The chemical problem at this site was one of mixed character: exposed hydrophobic side chains, a glycine-rich turn offering little but backbone, and acidic and basic groups lying close together. The target was a helix-hairpin-helix DNA-binding motif class 1 domain-containing protein from Moraxella lincolnii, possibly a single domain of it, and the binder was an antibody Fv. All structures and binding effects described here were inferred by computation, and none was observed at the bench.

Target sequence: MVVIIATINAMLTYTPLMLTSLLKSDCMQYDEQHRPMVNINRADEATLTTLEGIGSSKAQAIILYREMFGGFANVDELAKVKGIGQKTVDNNRDRLSVID

Starting heavy and light chains: VH: EVQLVESGGGLIQPGGSLRLSCVVSGFTIRRYRISWIRQAPGKGLEWVSVINRAGKTYYADSVKGRFTISRDSSQNTLYLQMNSLRAEDTAVYYCARILGTLDAWGQGTLVTVSS VL: DIQMTQSPSPLSASVGDRVTITCQASQDIDNHVNWYQQKPGKAPKLLIHDASNLQAGVPSRFSGSGSGTDFTFTISSLQPEDIATYYCQQDDTQYMTFGGGTKVEIK

Predicted starting complex, target first:
Amino acid sequence: MVVIIATINAMLTYTPLMLTSLLKSDCMQYDEQHRPMVNINRADEATLTTLEGIGSSKAQAIILYREMFGGFANVDELAKVKGIGQKTVDNNRDRLSVID
Amino acid sequence: EVQLVESGGGLIQPGGSLRLSCVVSGFTIRRYRISWIRQAPGKGLEWVSVINRAGKTYYADSVKGRFTISRDSSQNTLYLQMNSLRAEDTAVYYCARILGTLDAWGQGTLVTVSS
Amino acid sequence: DIQMTQSPSPLSASVGDRVTITCQASQDIDNHVNWYQQKPGKAPKLLIHDASNLQAGVPSRFSGSGSGTDFTFTISSLQPEDIATYYCQQDDTQYMTFGGGTKVEIK
């Protein structure tokens, strides 16, 4: 009982600031220089728009294409989507995947 | 090495049925769209059917309702069930992989529909 | 149904000639045209995808251009081994169609 009471008091005294700092620290752990991979068979519109040259309209076209054709077999098939050429694929290649 | 090998062609009478097979190697069949294309003797290429990665199927109007495309992922094999065959179905039948477009083709199997 | 009208057919040319084959789509298909070579008794072989992109291992004398409805395939200097029938094909939708083919012969 004493350990539980001491834990509750510490939480009441520090909880707002410590939780905020811990959440900020956890959010700051990802490497900003290594942007996350984008799985073009699974990523949502918001994630797709993080790709260079891909806005909301092109992201929606990617989603429509994968639903119509059953997904992408490799990253180069992204160039089959209307408004997306091979140059856009090559510019994003280090971030693109089709991993199931 | 990517390979597609068709089989099951032969001579059949009008109204008959035939099942074609396409055994693939060098890739996993479920990861690609795969199509059947045919060529009547001395004629051009005609698209027949496709199955996409999700298993959804599409058919040319000339074969819809008579032909069924399917696959067996455990055997890496594509099928074409052809029913109610007609003389105009006489052709060499190719299977082909779609990676962007029809990038790899088998050598074909001949189907002859004749009385 | 998207029709692909291919011309000329047939075509006779001399070794070293520039050969031009055209294909016209019945509606705008962006750059979704592919070109195939077929030799007698053989399966078709993909040469060019998406109007202008040369497939790996295909000689640079082959090229393609166009967008919308009008597409062109060119052999810059015809070689004896280029005797074949050439097909355009659209894949703008799941419902593909091929042109009628152009048989290229040496004079």

Numbering runs sequentially along each chain and follows no antibody scheme. On the target, M68, F69, E77 and K80 lay in helices, while G70 through N74 and K82 lay in loops.

In the starting model, heavy R33, heavy N52 and light Q94 gathered around target F69, and heavy Y32 rested on target A73. Heavy R53 lay along target G70, G71 and F72. Target K80 formed salt bridges with light D50 and D91, and its backbone was hydrogen bonded to light H32. The backbone of heavy G100 bonded to target E77 and K80. Each mutant was made from, and compared with, the best design at that point, called the parent sequence.

Heavy R53→F, in CDR-H2, ranked far worse than the parent sequence. Besides lying along the turn, the arginine had donated hydrogen bonds to the backbone of target G70 and F72 and formed a salt bridge with target D100. The mutant could not be placed reliably on the target. A phenyl ring has neither donors nor charge, so it probably left the exposed carbonyls without a partner.

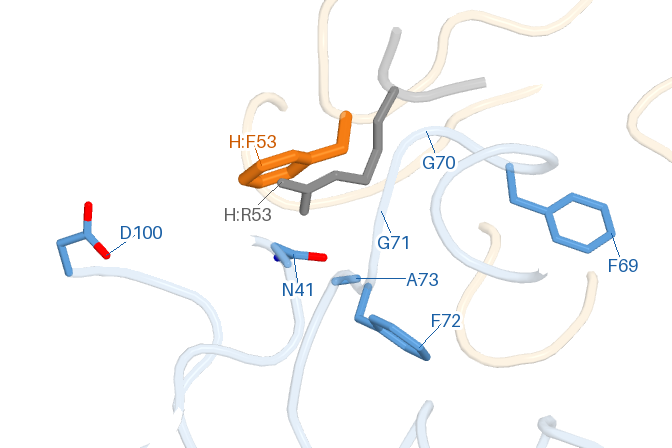
Heavy R53→F beside target F69 through A73 and D100, with the old side chain in gray, the new one in orange and target residues in blue. Only one of the repeated predictions is pictured each time, with dashes for its possible hydrogen bonds; a bond that most other predictions lack is treated as absent in the text.

With heavy R31→W, in CDR-H1, predicted affinity was lower. The arginine had only grazed target A73, and the tryptophan mutant gave no trustworthy binding geometry. So faint a contact did not explain the loss, though added bulk or the missing charge may have mattered.

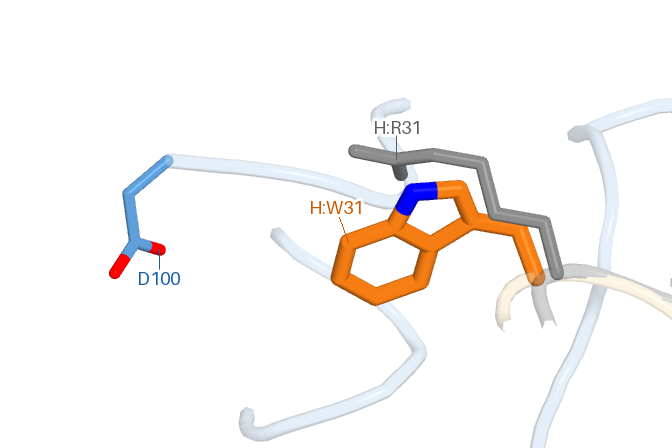
Heavy R31→W, shown with target D100.

Heavy L99→E, in CDR-H3, underperformed in silico. The leucine had sat loosely against target A73, N74 and E77, and the mutant's placement was uncertain. A carboxylate here would lie near that of target E77, making charge repulsion a plausible cause.

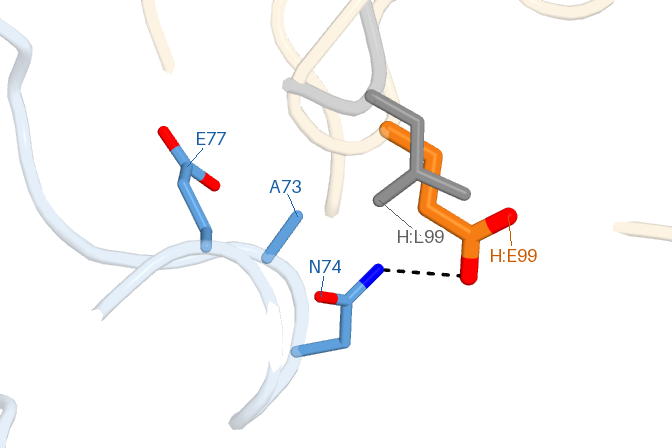
Heavy L99→E near target A73, N74 and E77.

Heavy N52→D, in CDR-H2, ranked better and became the parent sequence. The asparagine had pressed against target F69, whereas the aspartate only brushed F69 and G70, so the contacts did not account for the gain. The edit added negative charge with little change of shape and may have helped organize the neighboring heavy-chain arginines, but that remained conjecture.

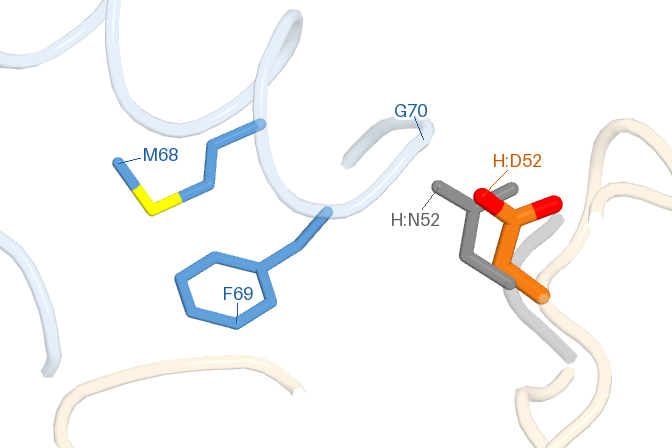
Heavy N52→D alongside target M68, F69 and G70.

Predicted affinity was lower for heavy G100→K, in CDR-H3, and the edit was dropped. The lysine lay against target D76, hydrogen bonded to target Q86 and kept the backbone bond to target K80, but the glycine's backbone bond to target E77 disappeared. The new contacts evidently did not cover the cost, which may have included tying down a flexible side chain.

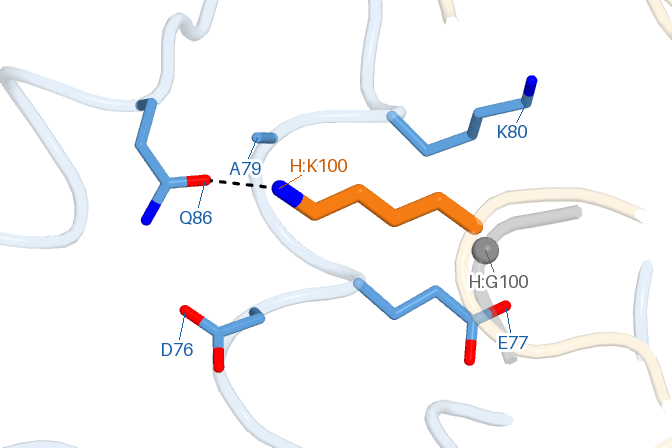
Heavy G100→K among target D76, E77, K80 and Q86.

Heavy L99→P outperformed the parent sequence in silico and was carried forward. In this parent the leucine had leaned on target N74 and E77, while proline made only glancing contact with those residues and A73. Light D50 settled more closely against target K80, although the bonds from heavy G100 to target E77 and from light H32 to the target K80 backbone were lost. Proline restricts backbone rotation, so the benefit may have come from the shape or stiffness of CDR-H3.

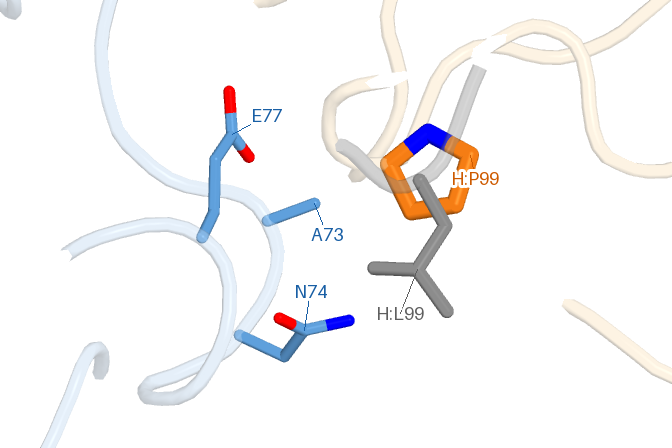
Heavy L99→P facing target A73, N74 and E77.

Light D30→M/H32→F, both in CDR-L1, ranked far worse. Light D30 had lain against target K82 in a salt bridge, and light H32 had skimmed target K80. No dependable complex emerged for the mutant. Putting nonpolar side chains opposite lysines probably removed useful polar pairing, but the two edits' shares could not be separated.

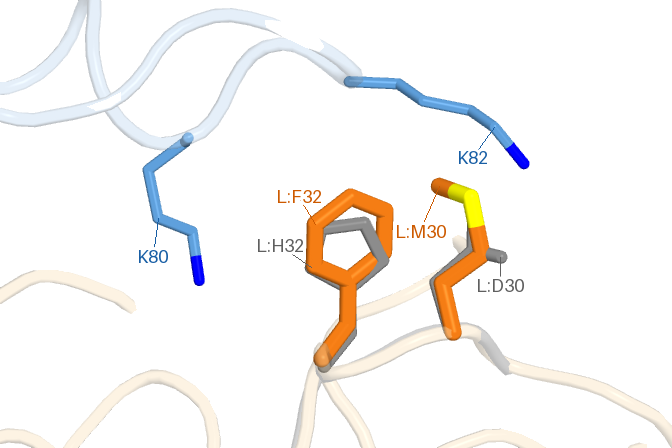
Light D30→M/H32→F, laid onto the parent's pose, with target K80 and K82.

Heavy R31→N/P99→L underperformed in silico. At heavy position 31, faint contacts with target A73, V98 and I99 shrank to A73 alone. The restored leucine leaned on target N74, the bond from heavy G100 to target E77 returned, and light D50 eased away from target K80. This partial reversal fitted the earlier preference for proline over leucine, though the asparagine may also have contributed.

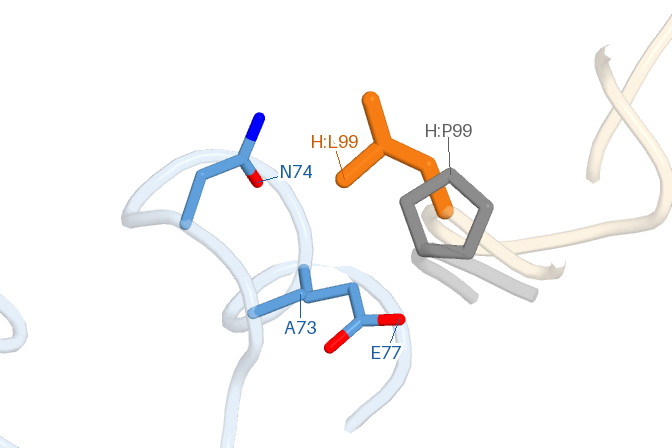
Heavy P99→L, one edit of this pair, beside target A73, N74 and E77.

For heavy A54→R/P99→S, predicted affinity was higher, and the mutant became the parent sequence. In CDR-H2, the arginine lay against target G70, which alanine had scarcely reached, and neighboring heavy R53 regained a hydrogen bond to the G70 backbone. In CDR-H3, serine replaced proline's loose contacts with a hydrogen bond to target N74. A long side chain to cover the turn and a small hydroxyl to meet an amide both made chemical sense, but neither edit was tested alone.

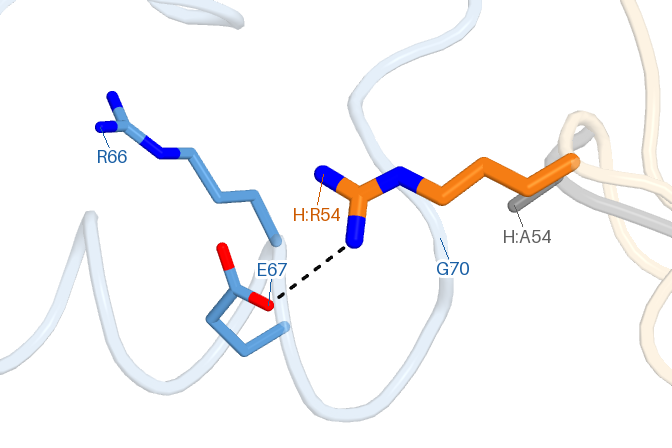
Heavy A54→R, one edit of this pair, near target R66, E67 and G70.

Heavy G100→R/light Q94→P ranked about level with the parent sequence, which was retained. The arginine spread over target D76, E77 and K80 and preserved the backbone bond to K80. In CDR-L3, proline rested on target M68 and F69 but gave up glutamine's hydrogen bond to the M68 backbone, where heavy Y58 now bonded. Heavy R33 gained a salt bridge with target E77, and heavy D52 closed on target F69. Against this, heavy R53 lost its bond to target G70, heavy S99 lost its bond to target N74, and light D50 loosened against target K80. The gains and losses appeared to cancel.

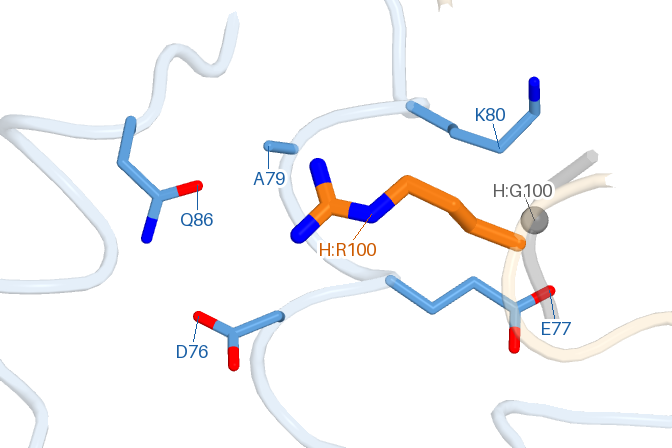
Heavy G100→R, one edit of this pair, with target D76, E77, K80 and Q86.

Light S52→D, in CDR-L2, left predicted affinity essentially unchanged and was not kept. Neither residue made lasting contact with the target, so the extra charge presumably had nothing within reach.

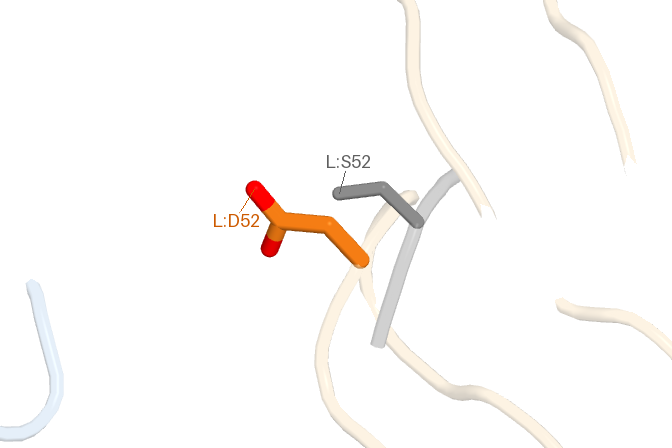
Light S52→D, with no target residue close enough to be drawn.

Light H32→V underperformed by a wide margin in silico. Histidine had been only in slight contact with target K80, and valine had no persistent target contact. Across the interface, heavy R53 lost both its packing and its hydrogen bond at target G70. This distant effect suggested that the histidine helped set the orientation of the Fv, and it raised the possibility that replacing it had also hurt the earlier CDR-L1 double mutant.

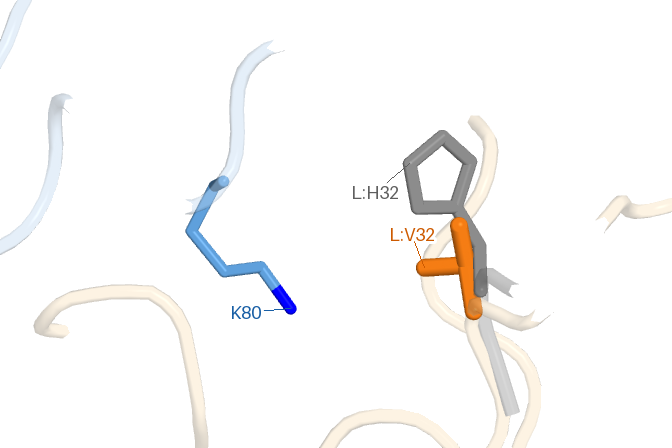
Light H32→V next to target K80.

Heavy I98→V/G100→R, both in CDR-H3, ranked neither better nor worse and was set aside. Valine brushed target A73, where isoleucine had made no lasting contact. The arginine lay on target D76 and K80 and hydrogen bonded to Q86 and the D76 backbone, in place of glycine's backbone bond to K80. Heavy R53 and S99 again lost their bonds to target G70 and N74, and light D50 packed less closely on target K80, which looked like another even exchange.

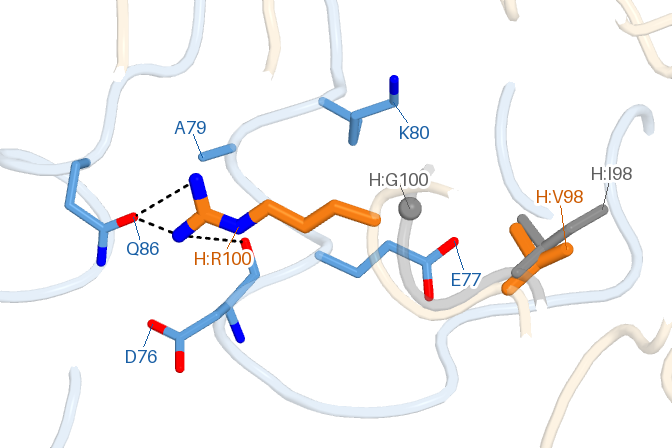
Heavy I98→V/G100→R with target D76, E77, K80 and Q86.

Predicted affinity also held steady for heavy G100→R/light S52→D, and the parent sequence stayed. The arginine made the same contacts with target D76, K80 and Q86, and the aspartate remained clear of the target. The heavy S99 bond to target N74 and the packing of light D50 on target K80 were lost. Since the light-chain edit had been neutral alone, the arginine was probably close to neutral too.

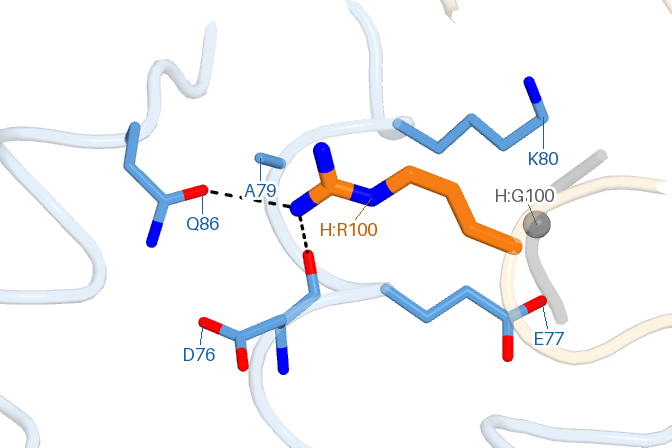
Heavy G100→R, one edit of this pair, among target D76, E77, K80 and Q86.

Heavy G100→F ranked worse. The ring lay on target D76 and K80, and the backbone bond to K80 survived, but the heavy S99 bond and light D50 packing were lost once more. The arginine mutants had absorbed those same losses, perhaps because a guanidinium suits this polar, partly acidic patch better than a phenyl ring. Charge alone seemed insufficient, since lysine had underperformed in an earlier parent.

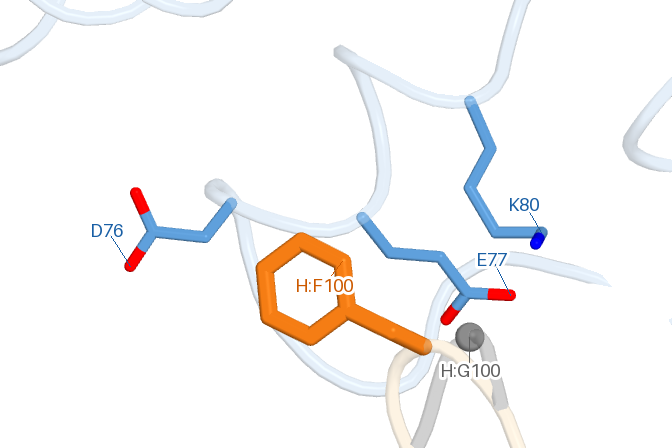
Heavy G100→F against target D76, E77 and K80.

Light D92→E, in CDR-L3, performed on a par with the parent sequence in silico and was not adopted. Both acids only skirted target M68 and F69, so the extra methylene apparently found nothing new.

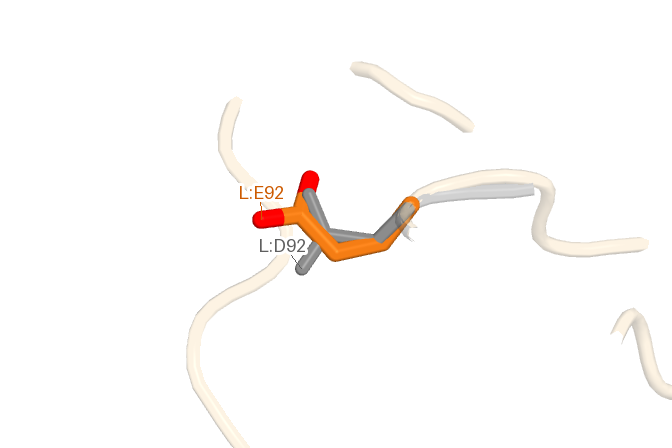
Light D92→E, with no target residue near enough to appear.

Predicted affinity was far lower with heavy R33→K, in CDR-H1. The arginine had packed against target F69, and the lysine mutant yielded no reliable complex. Because the charge was conserved, the likely requirement was the guanidinium itself, which is flat enough to lie against an aromatic ring and offers more hydrogen bond donors than an amine.

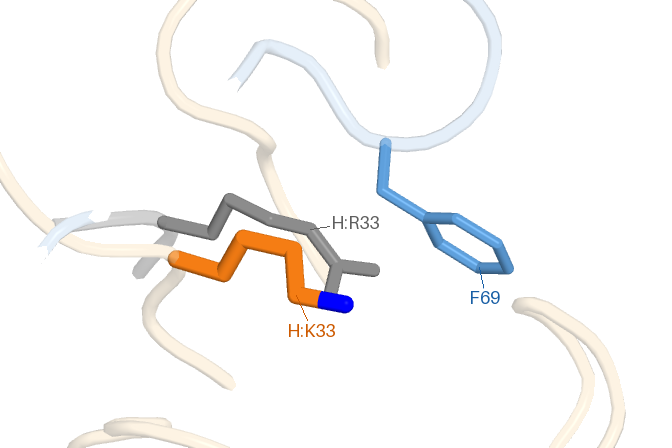
Heavy R33→K beside target F69.

Heavy R53→V ranked worse and was discarded. The arginine had covered target G70, G71 and F72 and bonded to the backbone of G70 and F72, whereas valine reached only G70. A recovered bond from heavy G100 to target E77 did not compensate. Together with the phenylalanine result, this suggested that the turn needed hydrogen bond donors on a long side chain.

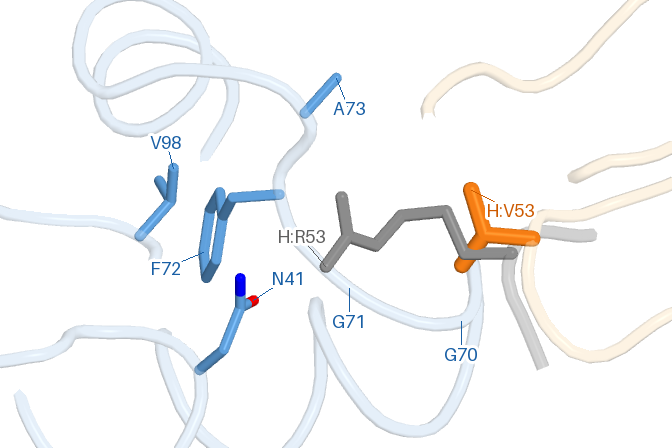
Heavy R53→V near target N41, G70, G71, F72, A73 and V98.

The best design overall carried heavy N52→D/A54→R/L99→S with an unchanged light chain. It ranked far better than the starting design, and its interface was modelled with confidence.

Final heavy and light chains: VH: EVQLVESGGGLIQPGGSLRLSCVVSGFTIRRYRISWIRQAPGKGLEWVSVIDRRGKTYYADSVKGRFTISRDSSQNTLYLQMNSLRAEDTAVYYCARISGTLDAWGQGTLVTVSS VL: DIQMTQSPSPLSASVGDRVTITCQASQDIDNHVNWYQQKPGKAPKLLIHDASNLQAGVPSRFSGSGSGTDFTFTISSLQPEDIATYYCQQDDTQYMTFGGGTKVEIK

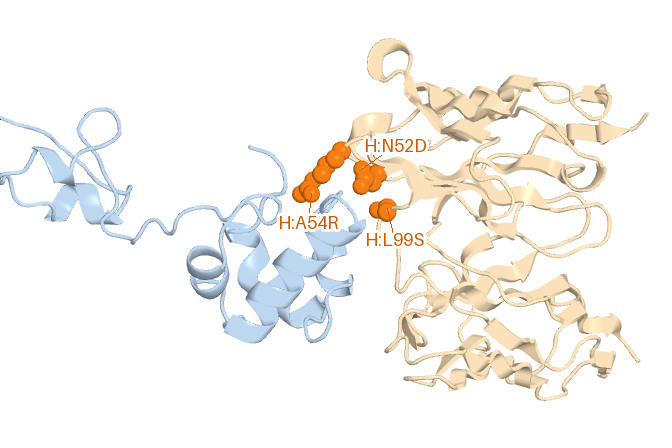
The whole final complex, with the target in pale blue, the binder in pale orange and the side chains that differ from the start as orange spheres.

For this target, the predictions favored arginine at heavy 53 to bond to the backbone of the G70 to F72 turn, and arginine specifically at heavy 33 against F69. They favored keeping light H32 near target K80, despite its slight contact. The best model also placed light D50 and D91 at target K80, light D30 at target K82, light Q94 at target M68 and F69, and heavy Y32 on target A73, although none of these was varied alone. Aspartate was preferred at heavy 52, and a compact residue at heavy 99, either proline or, better still, serine combined with heavy R54. At heavy 100, nothing tried improved on glycine, and arginine was merely tolerated.

The predictions argued against hydrophobic replacements at heavy 31, 53 and 100 or light 32, against lysine at heavy 33 or 100, and against an acid at heavy 99 near target E77. Added contacts were a poor guide by themselves, since they often came at the expense of existing ones.